# Side-chain changes in a minibinder against a DUF6916 protein

The starting design is an 87-residue minibinder that lays one strand and one helix against a bacterial DUF6916 domain-containing protein.

Target: MQFFRLDHFAGHLNETFRVEIDQMSTPFVLVEARPLPYQPVAGMVREPFSLLFRHESAVLFPQRTYTMRHDGVGEFGIFLVPIARDRDGFIYQALFN

Starting design: DILFFFKKQKYSKDPKQFFGLFLELLFADDEEEREKLKEKLKKKRKKLTEKEKEELYNIIKKIITEDSEFEGEEEYFLKILDEVLSQ

Backbone model:
């Protein structure tokens, strides 16, 4: 499985994905899946999209590629960037293009 | 209860990655980690437009000055912000 599309994730809104952090399975909830605006270019193989995940913790995890798992999607590498904070935790964005 | 967002509707990664690195700096536990993050921020800055730098400055300054998490440290973090966004 080399390419993800938005529809691989859109049906799992508000579901828990698991991220491996220091040999622990850490819950990240998918809170947004949306297409991104783009201009078509030669060689583009999919419409770009954005995912937002929420993790309840006082600890901010650094931007890097994490191993993420979900029974309906599988196991995959995903680059997460913290982009927001709320009362209960942090929100991370993944971009697929 | 503080909520801050850096959302762009375009899929431009450089301002978001800069913002994420600055968040890492704000919540870092020691000075060695903070110094490493400053260097990463200065490298990422070179990929930003002047408009993006201005937007990032305004958003991050608002976070530093308005979030009670950083009360008492505002001048310290504002100096870091100036350092990493200046030429």
């Amino acid at each position: 499985m080399q390419f993800f599309r938005l529809d691989h994730f859109a049906g799992h809104l508000n579901e828990t994905f698991r991220v491996e952090i220091d040999q622990m399975s850490t819950p990240f909830v998918l809170v947004e899946a949306r297409p991104l605006p783009y201009q078509p270019v030669a060689g583009m193989v999919r419409e770009p999209f954005s995912l937002l995940f929420r993790h309840e913790s006082a600890v901010l995890f650094p931007q890097r590629t994490y191993t993420m798992r979900h029974d309906g999607v599988g196991e995959f590498g995903i680059f997460l960037v913290p982009i927001a904070r709320d009362r209960d935790g942090f929100i991370y964005q993944a971009l697929f293009n | 209860d503080i909520l801050f967002f850096f959302k762009k509707q375009k899929y431009s990664k450089d301002p978001k990655q800069f913002f994420g690195l600055f968040l890492e700096l704000l919540f870092a536990d020691d000075e060695e980690e903070r110094e490493k993050l400053k260097e990463k921020l200065k490298k990422k800055r070179k990929k930003l437009t002047e408009k993006e730098k201005e937007e990032l400055y305004n958003i991050i300054k608002k976070i530093i000055t308005e979030d009670s998490e950083f009360e008492g440290e505002e001048e310290y973090f504002l100096k870091i912000l100036d350092e990493v966004l200046s030429q």

The binder's first strand pairs with a target strand through backbone hydrogen bonds, F4 to target R85 and F6 to target I83. Along its first helix, K16 meets target Q93 and L95, Q17, L21 and E24 gather around target Q63, and F19, L23 and F27 cover a patch including target L60, P82, I83 and F90. Binder D67 and E69 form salt bridges with target R85.

All structures and outcomes here come from prediction rather than laboratory measurement. Each candidate is compared with the working design, meaning the best one so far.

## Q9H

Q9H leaves predicted affinity about the same. The loop glutamine grazes target L36 and P37, whereas histidine leans on target R34. Binder F27 also loses contact with target L60, perhaps offsetting any gain. Q9 stays.

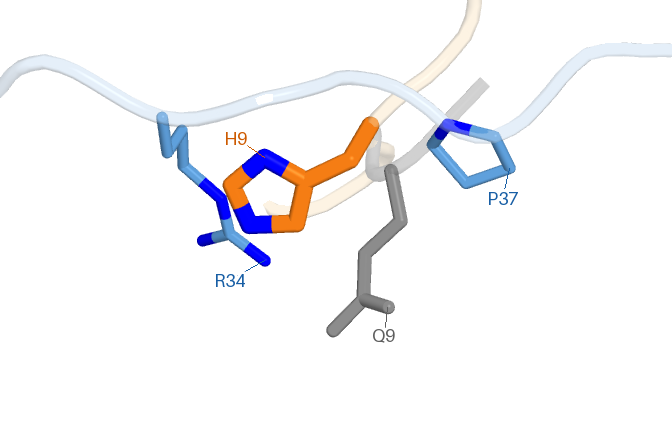
Q9H near target R34 and P37, with the old side chain gray, the new one orange and target residues blue. Each close-up shows one of several predicted models, with close polar atoms joined by dashes; the description keeps to bonds found in a majority of the models.

## F5Y+F6K+L23F

With F5Y+F6K+L23F, predicted affinity is much lower, and no reliable complex emerges. The changes add a hydroxyl beside target A84, a charge in the paired strand and bulk against target P82 and I83. Any could be responsible, and none is kept.

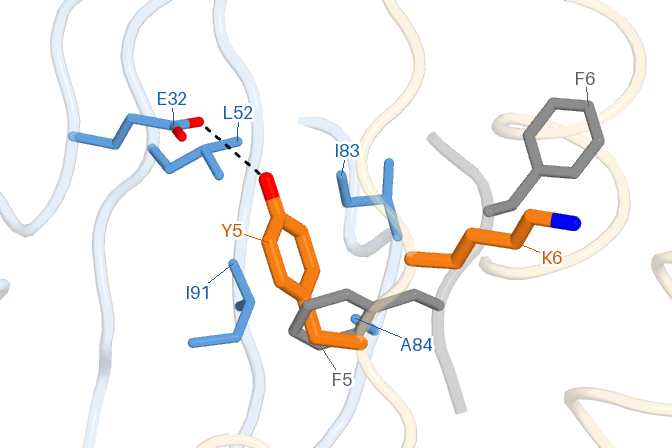
F5Y and F6K near target I83, A84 and I91.

## F5S

F5S is expected to help and enters the working design. Serine still touches target A84, so that contact needs no aromatic ring. Binder D1 gains a salt bridge with target R87, and K7 reaches target I83 as L23 leaves it. A smaller side chain may let the strand settle differently.

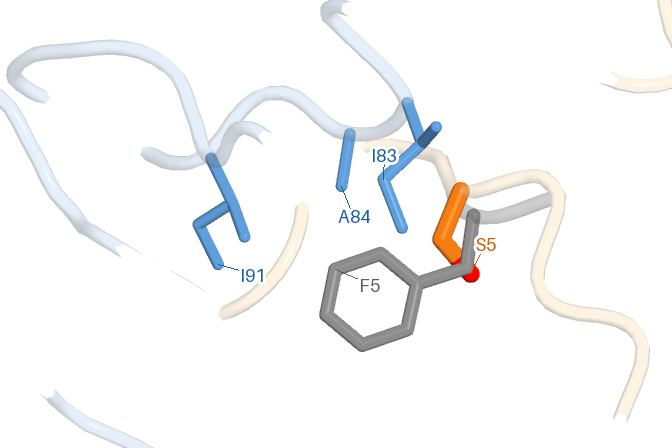
F5S beside target I83, A84 and I91.

## F4D+S5V

Predicted affinity is far lower for F4D+S5V, which cannot be placed with certainty and is dropped. F4 lay against target A84 and R85. Aspartate might seem a good partner for arginine, but it sacrifices the ring and favors strands poorly. Valine's share of the loss is unknown.

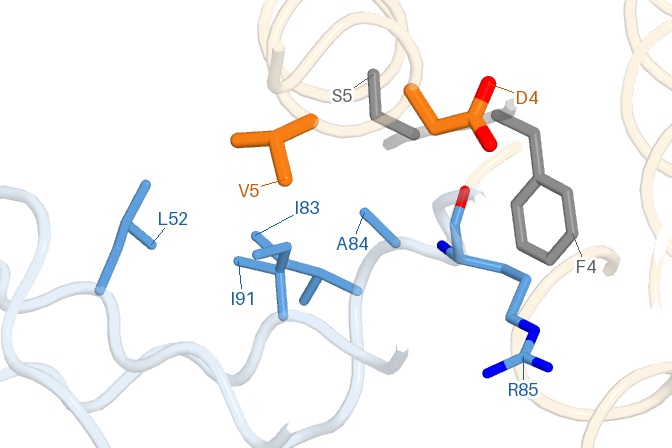
F4D+S5V near target I83, A84 and R85.

## L23V

L23V is expected to hurt badly, so leucine stays. It spans target L60 and P82, while the valine candidate has no dependable bound structure. Valine is also hydrophobic, but shorter and less suited to a helix, suggesting that shape matters here.

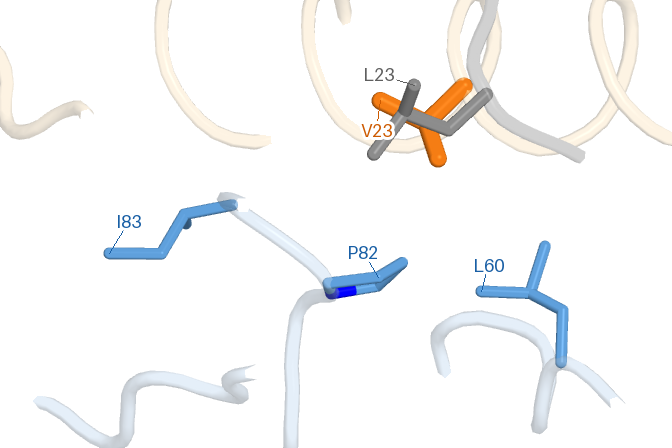
L23V beside target L60, P82 and I83.

## I2Q+Q9G

I2Q+Q9G gives much lower predicted affinity and an uncertain placement, and is discarded. I2 only brushed target R85, D86 and I91, and Q9 rested on target R34. These modest contacts hardly explain so large a loss, though glycine could loosen the loop.

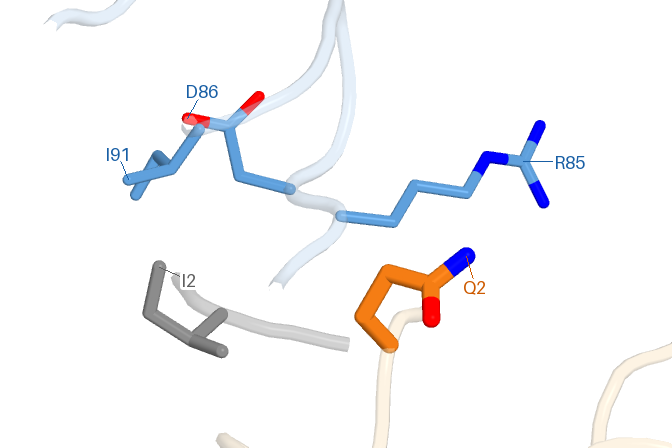
I2Q laid onto the earlier pose, near target R85, D86 and I91.

## K8A+F27Y

Predicted affinity is higher with K8A+F27Y, and both are carried forward. Tyrosine keeps the ring's contacts with target L60, R85 and F90 and adds a hydrogen bond to R85. In the loop, K8 had no stable partner, while alanine skims target Q93. Binder K16 and Q17 also gain contacts, so the credit cannot be assigned.

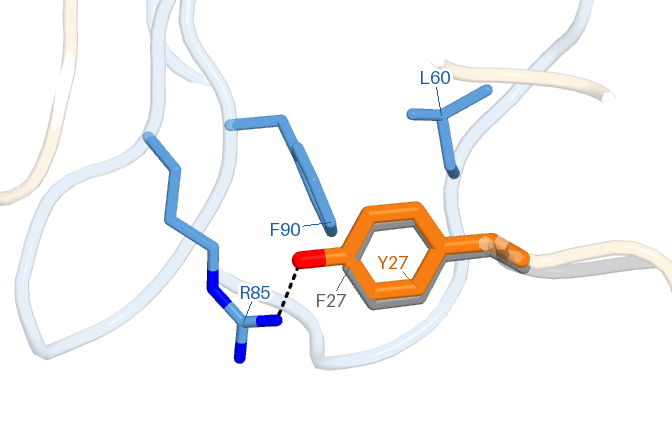
F27Y among target L60, R85 and F90.

## L21V

L21V is expected to hurt and is not adopted. Leucine rests against target Q63, which the shorter valine scarcely reaches. Binder D1 also loses its salt bridge with target R87, and a new contact between binder Y11 and target P48 apparently does not compensate.

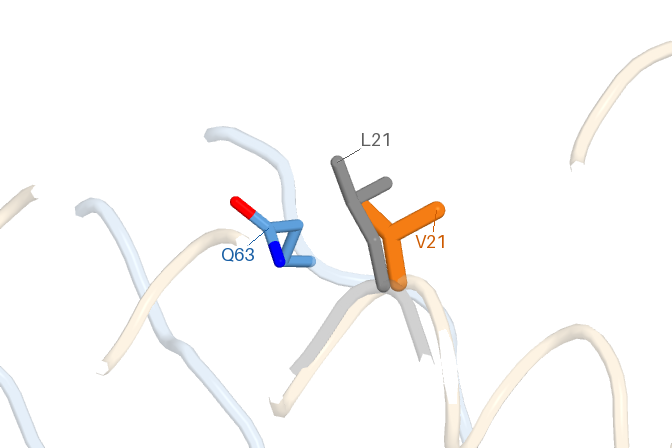
L21V beside target Q63.

## A8N+P15F+K16V

For A8N+P15F+K16V, predicted affinity is much lower, with no trustworthy complex to inspect. K16 lay across target V81, I83, Q93 and L95, A8 was just within reach of Q93, and P15 had no lasting contact. The three effects cannot be separated, and the working design stands.

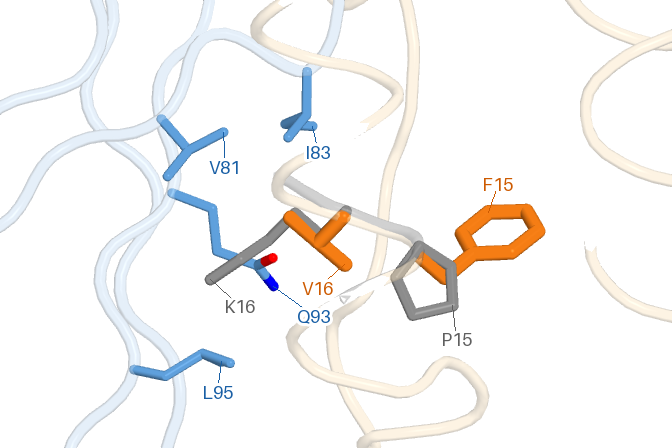
K16V and P15F laid onto the earlier pose, near target V81, I83, Q93 and L95.

## F19A

F19A is expected to hurt severely, leaving the binding geometry unresolved. The helix phenylalanine sits against target I83, and alanine removes the whole ring. That probably opens a hydrophobic gap and may weaken the binder's own packing. F19 is retained.

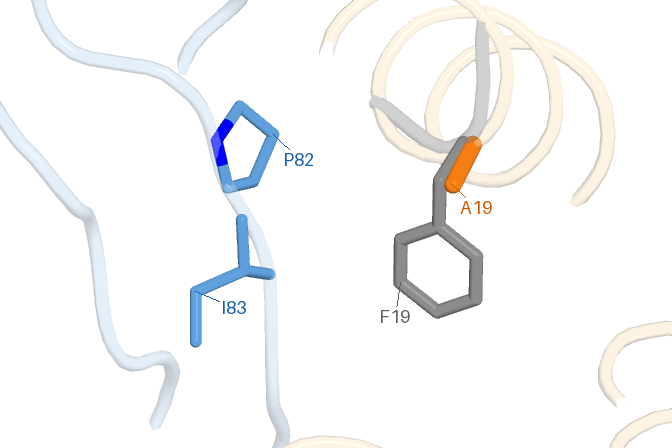
F19A laid onto the earlier pose, beside target P82 and I83.

## F4I+L21V+E69Q

Predicted affinity is again far lower with F4I+L21V+E69Q, which finds no convincing placement and is set aside. L21V was already unfavorable alone. The other changes remove the ring against target A84 and R85 and the charge paired with R85, and either may deepen the loss.

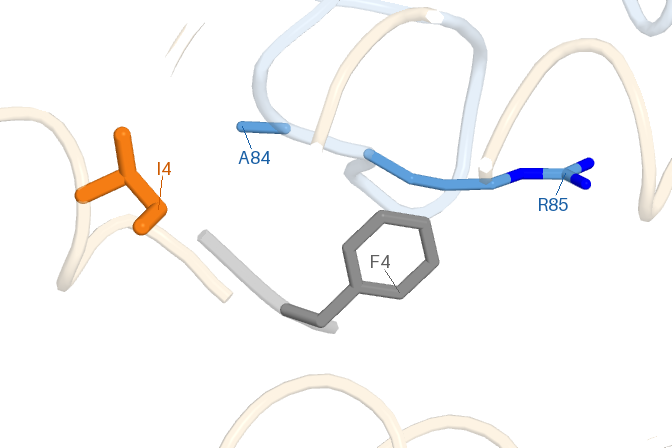
F4I laid onto the earlier pose, beside target A84 and R85.

## D1S+I2L

D1S+I2L is expected to help, and the pair joins the working design. Serine gives up aspartate's salt bridge and backbone hydrogen bond with target R87, while leucine, like isoleucine, only grazes the target strand. Binder Y27 loses its hydrogen bond to target R85 too. The contacts do not explain this gain.

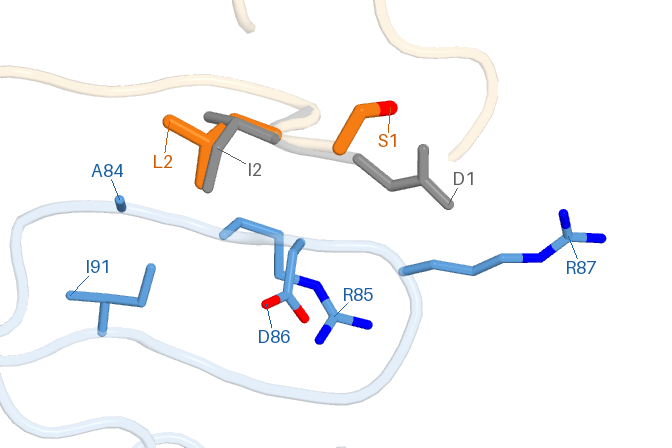
D1S+I2L near target R85, D86, R87 and I91.

## Q9H+P15A+I64V

Q9H+P15A+I64V has higher predicted affinity, and all three are kept. Q9 had no steady partner by this stage, whereas histidine hydrogen-bonds to target R34 and touches target L36. Binder K13 reaches target L95, and Y27 regains its hydrogen bond. Positions 15 and 64 make no lasting target contact before or after. Since Q9H alone was neutral earlier, it may depend on these or previous changes.

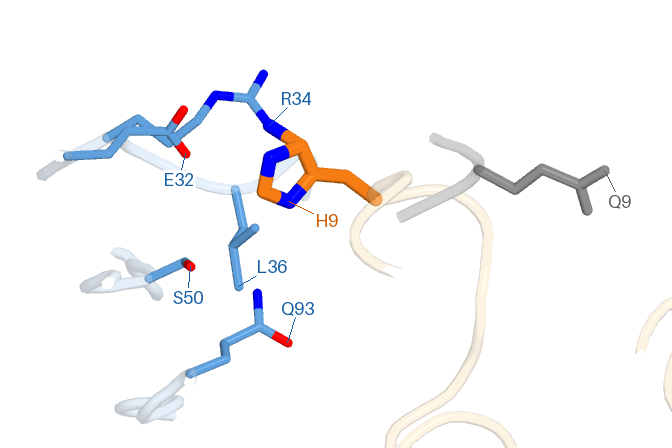
Q9H near target R34, L36 and Q93, with the old binder laid onto the new pose.

## K16V

Predicted affinity is much higher with K16V, which is adopted. Lysine hydrogen-bonded to target Q93, while valine nestles against target V81. Binder F6 and L23 now press on target I83, and A8 on Q93, suggesting that a compact nonpolar residue allows a closer fit. The earlier loss with A8N+P15F+K16V therefore probably reflects the accompanying changes or the different background.

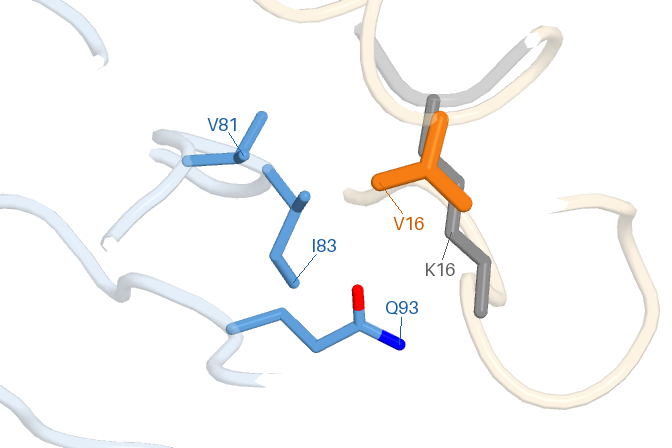
K16V near target V81, I83 and Q93.

## L21H+E24A

L21H+E24A is expected to hurt, so neither is kept. Histidine preserves leucine's contact with target Q63. Glutamate lay against target L60 and P62 and hydrogen-bonded to the Q63 backbone, but alanine retains only a faint touch on L60. That makes E24A the likelier cause, although it is not tested alone.

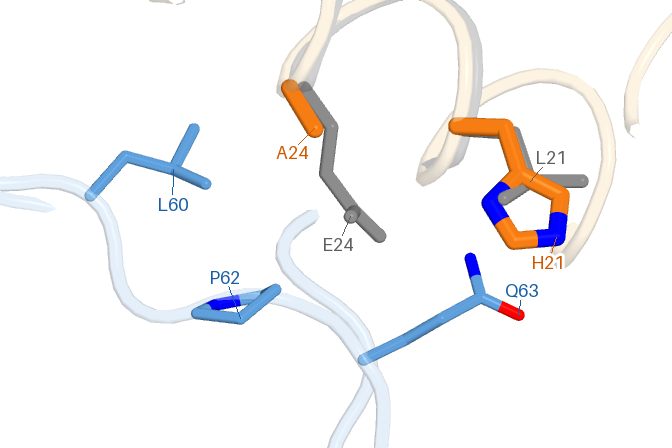
L21H+E24A beside target L60, P62 and Q63.

## L3V+F6M+A8E

With L3V+F6M+A8E, predicted affinity is lower, and the candidate is dropped. Valine reproduces leucine's contacts with target R85 and D86. Methionine keeps the backbone hydrogen bond to target I83 but loses the ring's packing there. Glutamate still touches target Q93, yet brings negative charge close to target E32. These last two effects are both plausible causes.

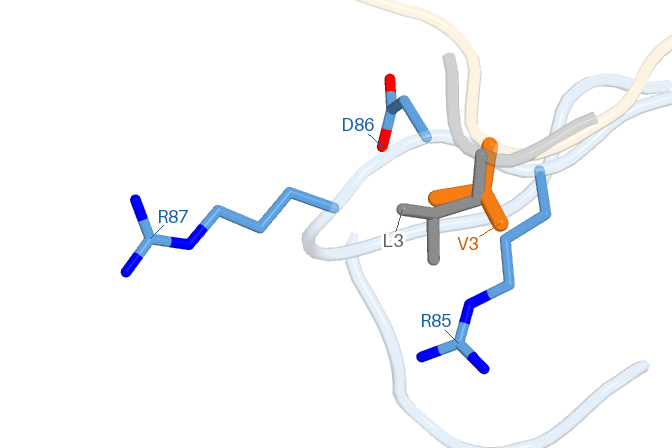
L3V beside target R85, D86 and R87.

## V16D+F19M

V16D+F19M is expected to hurt greatly, yields no credible complex and is not kept. Aspartate puts a charge where valine met target V81, and flexible methionine replaces the ring against target I83. Both could disrupt the same hydrophobic patch.

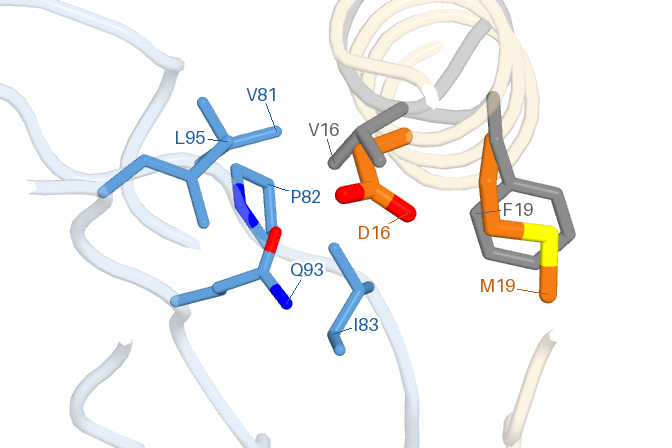
V16D+F19M near target V81, P82 and I83.

## The final design

The best design overall is the one completed by K16V, with much higher predicted affinity than the start and a confidently modelled interface. It carries D1S+I2L+F5S+K8A+Q9H+P15A+K16V+F27Y+I64V.

Final design: SLLFSFKAHKYSKDAVQFFGLFLELLYADDEEEREKLKEKLKKKRKKLTEKEKEELYNIIKKIVTEDSEFEGEEEYFLKILDEVLSQ

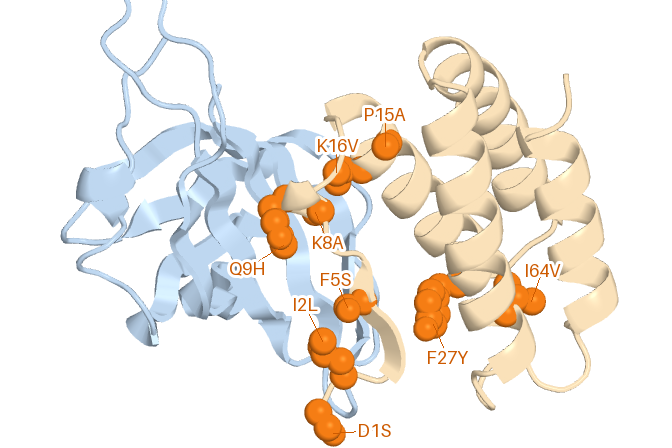
The whole final complex, with the target pale blue, the binder pale orange and side chains that differ from the start as orange spheres.

## What this target wants

The predictions favor a strand paired with target I83 and R85, beside a helix covering the nonpolar surface around target L60, V81, P82 and I83. Single changes give the clearest support for binder V16, F19, L21 and L23: a compact hydrophobe at 16, a large ring at 19, and leucine's reach at 21 and 23. At binder position 5, small serine is preferred to phenylalanine.

Combined changes suggest, less firmly, keeping aromatics at binder positions 4 and 6, a small residue at 8, glutamate at 24 for the target Q63 backbone, and glutamate at 69 for target R85. Binder Y27 covers target L60 and F90, though its hydrogen bond is absent from the final model, and H9 rests on target R34.

The predictions argue against shortening binder residues 19, 21 and 23, and probably against charge beside target V81 or an acid near target E32. Polar contacts alone are a poor guide, since predicted affinity rises in candidates that give up a salt bridge or a hydrogen bond.